Substitutions in a minibinder directed at a Ran guanine nucleotide release factor

The binder covered a surface of the target made up of several β-strands, the helices beside them and the surrounding loops, with both hydrophobic and charged side chains exposed. The target was the Ran guanine nucleotide release factor from Euplotidae, possibly a single domain of it, and the binder was a 63-residue minibinder with four strands. Every structure and every effect on binding described here was computed, and none was measured.

Target sequence: MDVANGSTYTHLYGGALGIQLPGDFNDLSDIMPIEDNQEVFTDMKYDAKLIIEVLECLDLNDETALSSNFKELAETQNATDVCIEKCGINAEVAPKIRGSNIIKSYLKGTQHIIPSKRADEDREEVTLFMVHLRLKEHDADILVTLNVPNKAANTDSYEDVLNYHTNVFENMNRTLEIRDLSLLFG

Starting binder sequence: RRSRTRLVALFFYDDDDDDDRYFYVYYKDRDGDIYVYVYYVSRDDDGRPVVTPASKFRLEQLV

Modelled complex:
């Protein structure tokens, strides 16, 4: 699968941010109400969800802030087999993410969750790919989460689905840019 | 537009009798309370999704 062939540069928050994501990710706000601090996209072929949020900057250690957000999701979902496969703080901020005191981090992990409608214990594994920007001068954290069920879909094997979304995530992480923070913070 | 309200889960389920779906959207607010919005998704004659709000409830009624 080739992410670059299907990727479109997408404006977030009226152009405050920009990111490349596959064209098959559809803006959920087109069909239902979404909170003002959020941008939500879905790819129904894979049940994939991309969630971007502008949050208050939590008084957390920079090295653990993203993993704390990951663990909060697990707690809310009563997840089991919660695993962080890799995470880190970028040693160098990408050129299009500029500013004093901006800290960018990434995480990939898995969780086993029970879909809320199911009464039995058919847990499903999901992979979470996360990017975090700490904008301390704006008292804000920007959290990007790509949630992908670990299953075969869209005539692709489990392995191909995971590889595709790994490439989607890597491209989003590389292309995420700050364009005009006044559109977020005034 | 900073917030402590988080979108912490998004699920959808197929209706057994047709192709319609339910979307469950979970928000966690500043106080840690979880609110669930349920939307019913059907399709019009052109196959486009049509979304109807079905319910809203607080999840703190754990058993």
């Amino acid at each position: 699968m080739d992410v670059a062939n299907g990727s479109t540069y997408t404006h977030l928050y009226g152009g405050a941010l920009g990111i490349q994501l596959p064209g098959d990710f559809n803006d959920l706000s087109d069909i239902m109400p979404i909170e003002d601090n959020q941008e939500v996209f879905t790819d129904m072929k894979y049940d994939a969800k991309l969630i971007i949020e502008v949050l208050e900057c939590l008084d957390l250690n920079d090295e653990t802030a993203l993993s704390s957000n990951f663990k909060e999701l697990a707690e809310t979902q009563n997840a089991t087999d919660v695993c962080i496969e890799k995470c880190g703080i970028n040693a160098e901020v990408a050129p299009k993410i500029r500013g004093s005191n901006i800290i960018k981090s990434y995480l990939k992990g898995t969780q086993h969750i029970i879909p809320s409608k199911r009464a039995d214990e058919d847990r499903e594994e999901v992979t979470l790919f996360m990017v975090h920007l700490r904008l301390k001068e704006h008292d804000a954290d920007i959290l990007v989460t790509l949630n992908v069920p670990n299953k075969a879909a869209n005539t692709d094997s489990y392995e191909d689905v995971l590889n595709y979304h790994t490439n989607v995530f890597e491209n989003m992480n590389r292309t995420l840019e700050i364009r005009d923070l006044s559109l977020l913070f005034g | 537009r900073r917030s402590r309200t988080r979108l912490v889960a998004l699920f959808f389920y197929d209706d057994d009798d047709d192709d319609d779906r339910y979307f469950y959207v979970y928000y966690k607010d500043r106080d840690g309370d979880i609110y669930v919005y349920v939307y019913y998704v059907s399709r019009d004659d052109d196959g486009r999704p049509v979304v109807t709000p079905a319910s809203k409830f607080r999840l703190e009624q754990l058993v």

Each variant was built on the best design so far and compared with it.

1. The interaction made by the variant with tyrosine in place of Arg1 was predicted to keep the strength of the starting design. At the tip of the binder's N-terminal loop, arginine had rested against target Tyr13, Asp36 and Asn37. Tyrosine retained the first two and exchanged Asn37 for Leu184, which suggested that a positive charge was not required here. The substitution was not kept.

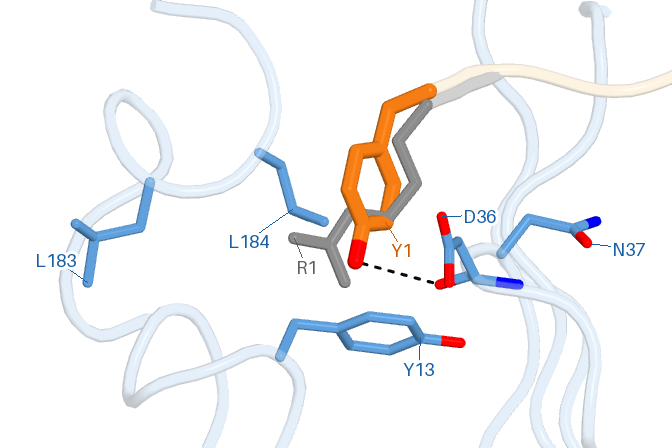
Tyrosine in place of binder Arg1 near target Tyr13, Asp36, Asn37 and Leu184, with the old side chain gray, the new one orange and target residues blue. Each close-up shows one of several predicted models, with close polar atoms joined by dashes; some don't hold up in repeat predictions, and the text doesn't count them.

2. Valine in place of Arg30 appeared inconsequential for predicted binding. This loop arginine had formed a salt bridge with target Glu56, whereas valine made no lasting contact. The bridge seemed dispensable, perhaps because binder Arg4 also paired with Glu56. The starting design was retained.

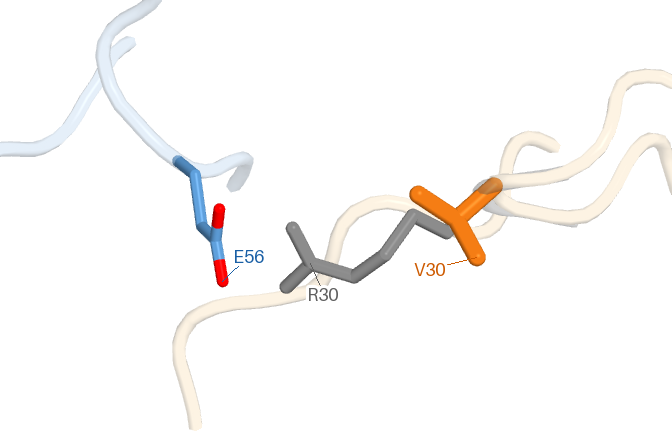
Valine in place of binder Arg30, shown with target Glu56.

3. Carrying methionine in place of Leu7, tryptophan in place of Tyr13 and isoleucine in place of Tyr39, the modelled complex appeared less stable than that of the starting design. Leu7, in the binder's first strand, had lain against target Gln38 and Ile51, with a backbone hydrogen bond to Glu53. Binder Tyr13 had hydrogen-bonded to target Ser116 and the Ser116–Lys117 backbone, and Tyr39, in the third strand, had covered target Met32 and Pro33. The variant could not be placed reliably on the target, so the loss could not be traced to one substitution. All three were discarded.

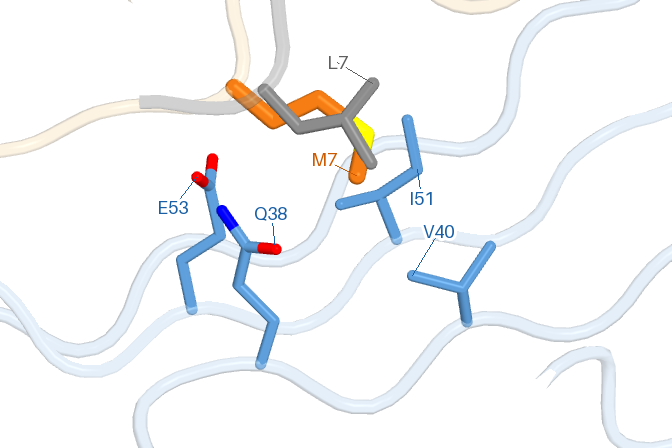
Methionine in place of binder Leu7, shown with target Gln38, Val40, Ile51 and Glu53.

4. The variant with glutamine in place of Arg1, leucine in place of Tyr13 and isoleucine in place of Pro49 was predicted to bind less strongly. Gln1 held none of the arginine's contacts. Leu13, whose side chain cannot form hydrogen bonds, only grazed target Pro115 and Ser116, while position 49, in the fourth strand, stayed at the fringe of target Ile31. New contacts elsewhere, including a salt bridge from binder Arg21 to target Asp47, did not compensate. The losses at positions 1 and 13 were both plausible causes, and the variant was dropped.

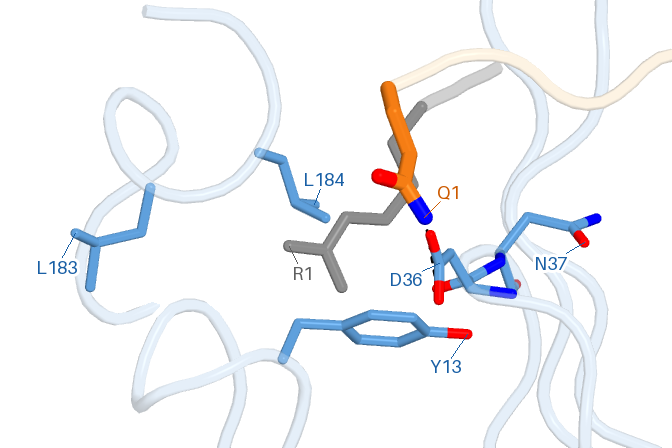
Glutamine in place of binder Arg1, shown with target Tyr13, Asp36, Asn37 and Leu184.

5. When tyrosines were introduced in place of Arg2 and Ser3, leucine in place of Thr5 and threonine in place of Leu7, the predicted complex was far weaker. Arg2 had lain along target Glu56, Asp139, Ala140 and Phe185. The backbone of Ser3 had paired with target Val54 and Glu56, that of Thr5 with Asn37, and that of Leu7 with Glu53. No dependable binding mode emerged for the variant, which was rejected. Bulky rings may have crowded this closely held segment, although the smaller side chain at position 7 could equally have been responsible.

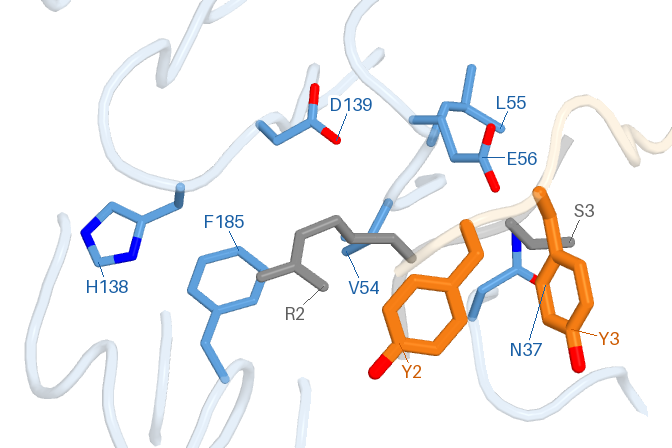
Tyrosines in place of binder Arg2 and Ser3, laid onto the earlier design's pose, with target Asn37, Val54, Glu56, Asp139 and Phe185.

6. Predicted binding with histidine in place of Tyr39 was about the same. Histidine lay against target Met32 and Pro33 just as tyrosine had, so a smaller, more polar ring seemed sufficient to cover this patch. Tyr39 was retained.

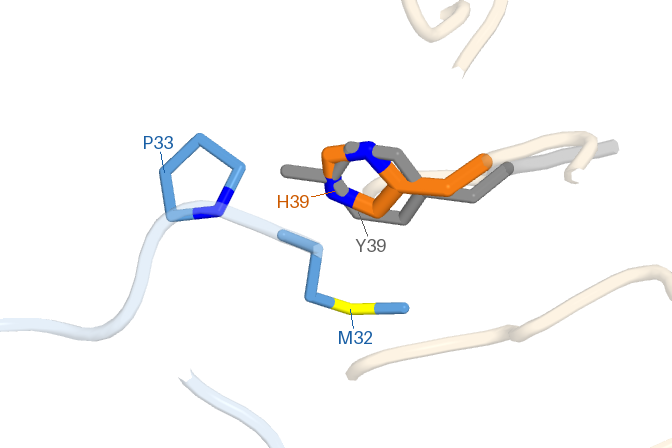
Histidine in place of binder Tyr39, shown with target Met32 and Pro33.

7. The interaction made by the variant with leucine in place of Arg6, tryptophan in place of Leu10 and glutamine in place of Tyr26 lost much of its predicted strength. Arg6, in the first strand, had formed salt bridges with target Glu53 and Glu72, hydrogen-bonded to Asn69 and lain against Leu55 and Leu73. Leu10 had contacted target Leu28 and Lys49, and Tyr26, in the second strand, had contacted Ser116. The variant's position on the target was uncertain. Removing the charge between two glutamates was a likely cost, but it was not separated from the other changes, and none was kept.

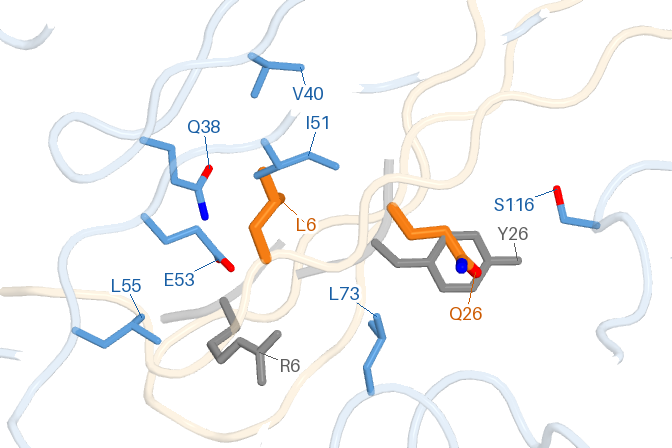
Leucine in place of binder Arg6 and glutamine in place of Tyr26, shown with target Glu53, Leu55, Leu73 and Ser116.

8. Serine in place of Leu7 appeared highly detrimental to predicted binding. This substitution alone left the binder without a well-defined position on the target. Serine is small and polar, and probably could not replace the leucine's packing against target Ile51 and Gln38, which may also have supported the backbone hydrogen bond to Glu53. Leu7 stayed.

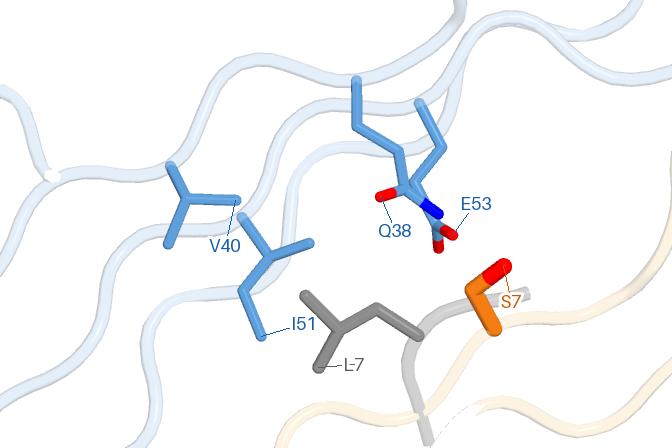
Serine in place of binder Leu7, laid onto the earlier design's pose, with target Gln38, Val40, Ile51 and Glu53.

9. Carrying tyrosine in place of Phe12, the modelled complex appeared more stable than that of the starting design. The first-strand ring still lay against target Met44, Asp47 and Lys49, and it gained a hydrogen bond to Asp47. The added hydroxyl thus seemed to supply a polar partner without sacrificing the ring's packing. Elsewhere, binder Arg6 gained a hydrogen bond to the backbone of target Asn69, and binder Val51 slipped away from target Ile31. This variant became the best design so far.

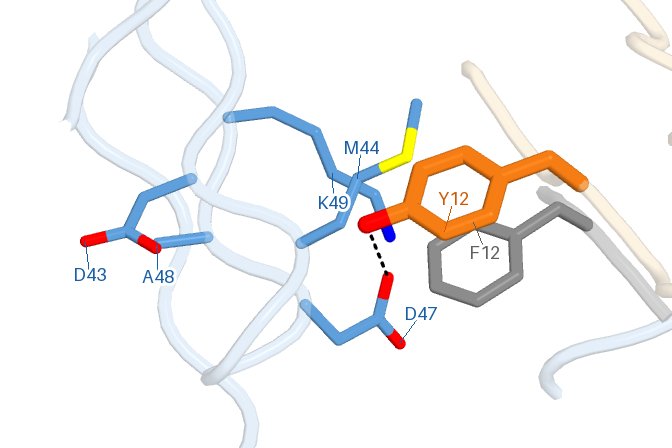
Tyrosine in place of binder Phe12, shown with target Met44, Asp47 and Lys49.

10. The variant with lysine in place of Arg6, phenylalanine in place of Tyr39 and threonine in place of Val41 was predicted to bind far less strongly. Lysine kept target Glu72, Leu55 and a hydrogen bond to Asn69, but lost the Glu53 salt bridge, the Leu73 contact and the bond to the Asn69 backbone. Phe39 still covered target Met32 and Pro33, and Thr41, in the third strand, gave up only a marginal contact with target Ile31. Position 6 was therefore the likeliest cause, since lysine's compact amino group cannot span several partners as arginine's broad guanidinium can. The variant was set aside.

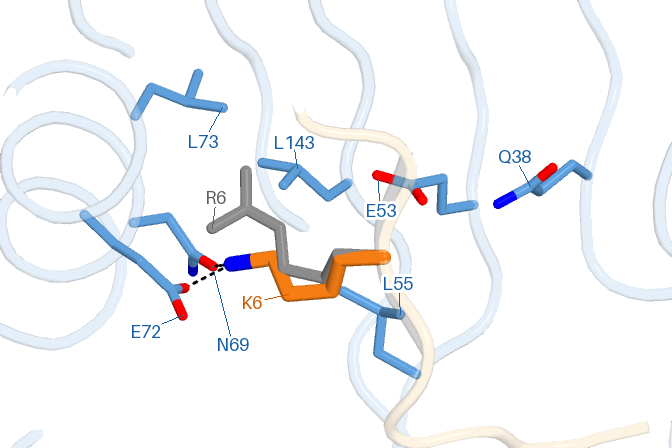
Lysine in place of binder Arg6, shown with target Glu53, Leu55, Asn69, Glu72 and Leu73.

11. When methionine was introduced in place of Arg1, and valine in place of Thr5, threonine in place of Val51 and valine in place of Leu62, the predicted complex was tighter. Met1 kept target Tyr13, Asp36 and Asn37 and also reached hydrophobic Leu184, which tyrosine had reached only while losing Asn37. In the fourth strand, Thr51 exchanged a contact with target Met32 for a hydrogen bond to the backbone of Ile31. Position 5 remained in light contact and position 62 remained off the interface. The changes at positions 1 and 51 offered the clearest explanations, though neither was tested alone. All four substitutions were carried forward.

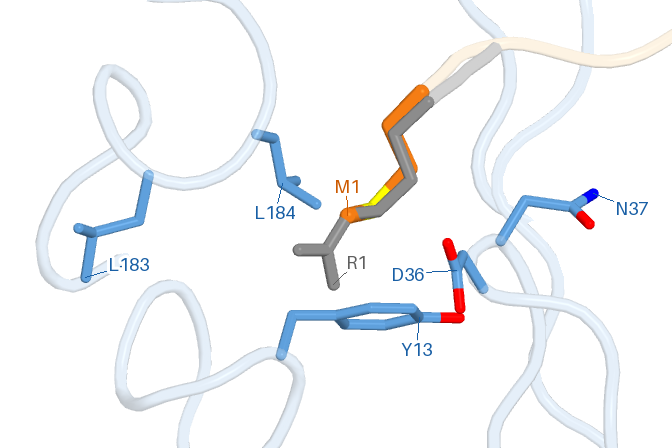
Methionine in place of binder Arg1, shown with target Tyr13, Asp36, Asn37 and Leu184.

12. Predicted binding with lysine in place of Arg4, methionine in place of Tyr12 and threonine in place of Pro49 was essentially unchanged. Lys4 preserved the salt bridge with target Glu56, and Thr49 preserved the contact with target Ile31. Met12 lost the hydrogen bond to target Asp47 but added Thr42 to its contacts with Met44, Asp47 and Lys49, so broader packing may have made up the difference. Binder Arg30 also lost its bridge to Glu56. The best design so far was retained.

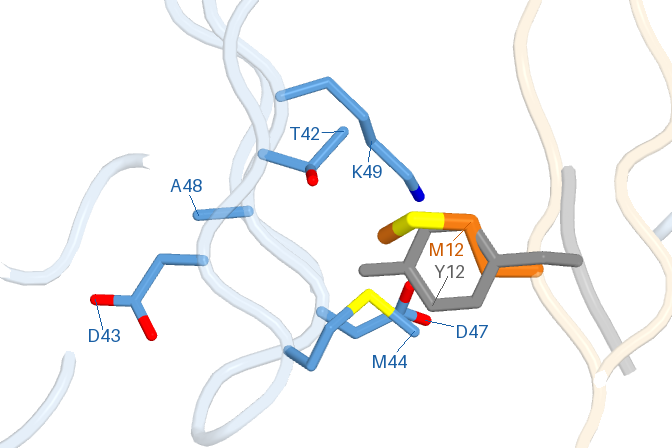
Methionine in place of binder Tyr12, shown with target Thr42, Met44, Asp47 and Lys49.

13. The interaction made by the variant with lysine in place of Leu7 was predicted to lose a great deal of strength against the best design so far. As with serine, no trustworthy placement was obtained. Although target Glu53 was nearby, a charged side chain presumably suited the site beside target Ile51 poorly. Together, the two single substitutions pointed to a need for hydrophobic bulk here, and Leu7 was kept.

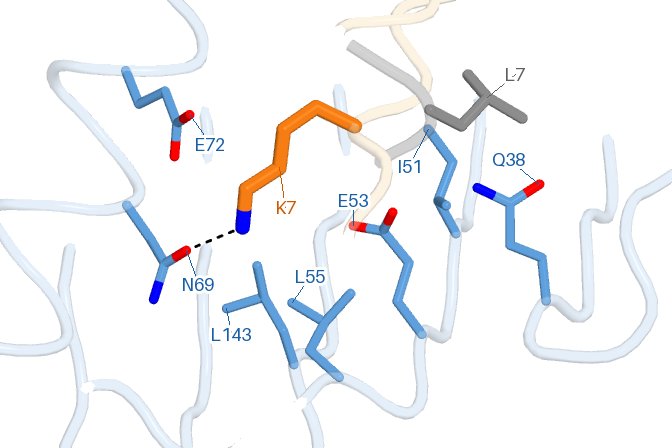
Lysine in place of binder Leu7, shown with target Gln38, Ile51, Glu53 and Leu55.

14. Proline in place of Arg2, lysine in place of Ala9 and isoleucine in place of Val25 together appeared beneficial to predicted binding. Pro2 gave up target Asp139 and the hydrogen bonds to the His138–Asp139 backbone, but kept Glu56, Ala140 and Phe185 and added Val54. Its ring may also have stiffened the loop. Lys9, in the first strand, kept the alanine's contact with target Gln77 and reached the backbone of Ile114 and Ser116, whose carbonyls could accept hydrogen bonds from its amino group. Ile25, in the second strand, only brushed target Met32 and Ile34. Elsewhere, binder Phe11 and Tyr13 gained contacts with target Lys117, while Leu7 lost target Gln38 and Tyr12 lost Lys49. The gain could not be divided among the three substitutions, and all were carried forward.

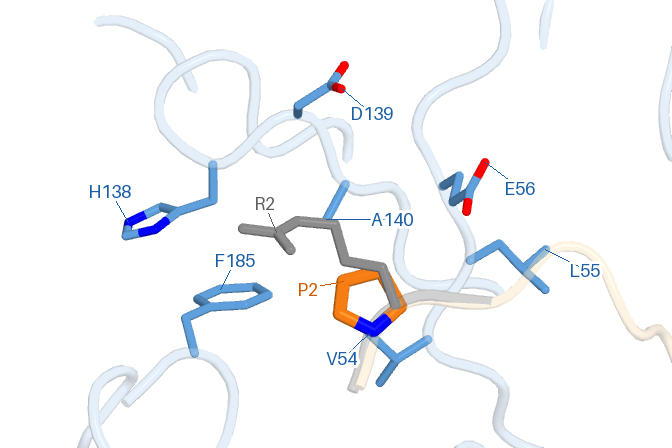
Proline in place of binder Arg2, shown with target Val54, Glu56, Asp139, Ala140 and Phe185.

15. Carrying isoleucine in place of Met1, leucine in place of Pro2, alanine in place of Ser3 and glutamine in place of Arg6, the modelled complex appeared less stable than the best design so far. Ile1 made only glancing contacts, Leu2 made no persistent ones, and Ala3 lost the backbone pairing with target Val54 and Glu56. Uncharged Gln6 retained only target Leu55. Either the loosened N-terminal loop or the lost salt bridges could have accounted for the result, and the variant was discarded.

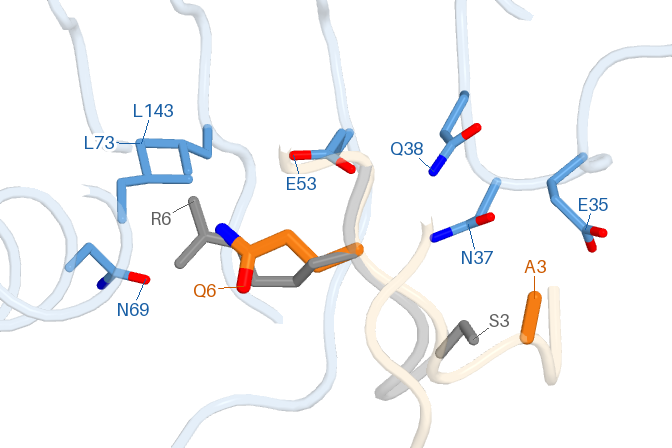
Glutamine in place of binder Arg6 and alanine in place of Ser3, shown with target Asn37, Glu53, Asn69 and Leu73.

The best design overall was variant 14, which had a confidently modelled interface and was predicted to bind far more strongly than the starting design. It carried Met1, Pro2, Val5, Lys9, Tyr12, Ile25, Thr51 and Val62 as its substitutions.

Final binder sequence: MPSRVRLVKLFYYDDDDDDDRYFYIYYKDRDGDIYVYVYYVSRDDDGRPVTTPASKFRLEQVV

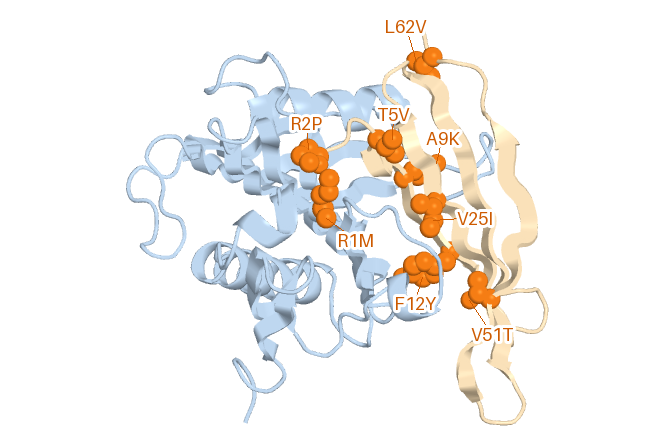
The whole final complex, with the target pale blue, the binder pale orange and the side chains that differ from the start shown as orange spheres.

The predictions favored an interface carried by the binder's N-terminal loop and first strand, with backbone hydrogen bonds to target Asn37, Glu53, Val54 and Glu56. The firmest preference was for leucine at binder position 7, against target Ile51. Arginine was favored at position 6, between target Glu53 and Glu72, as every variant that replaced it fared worse, though always alongside other changes. Tyrosine was preferred to phenylalanine at position 12, beside target Asp47, and methionine seemed tolerated there. Met1 near target Leu184, Pro2 near Phe185, and hydrogen-bond donors at positions 9 and 51 facing the target backbone were favored as parts of combinations. Position 39 accepted tyrosine or histidine over target Met32 and Pro33, and the salt bridge from position 30 was optional. The predictions argued against small polar or charged residues at position 7 and, less decisively, against replacing Arg6 even with lysine, removing binder Tyr13 from the target's Ser116–Lys117 loop, or putting bulky rings at positions 2 and 3.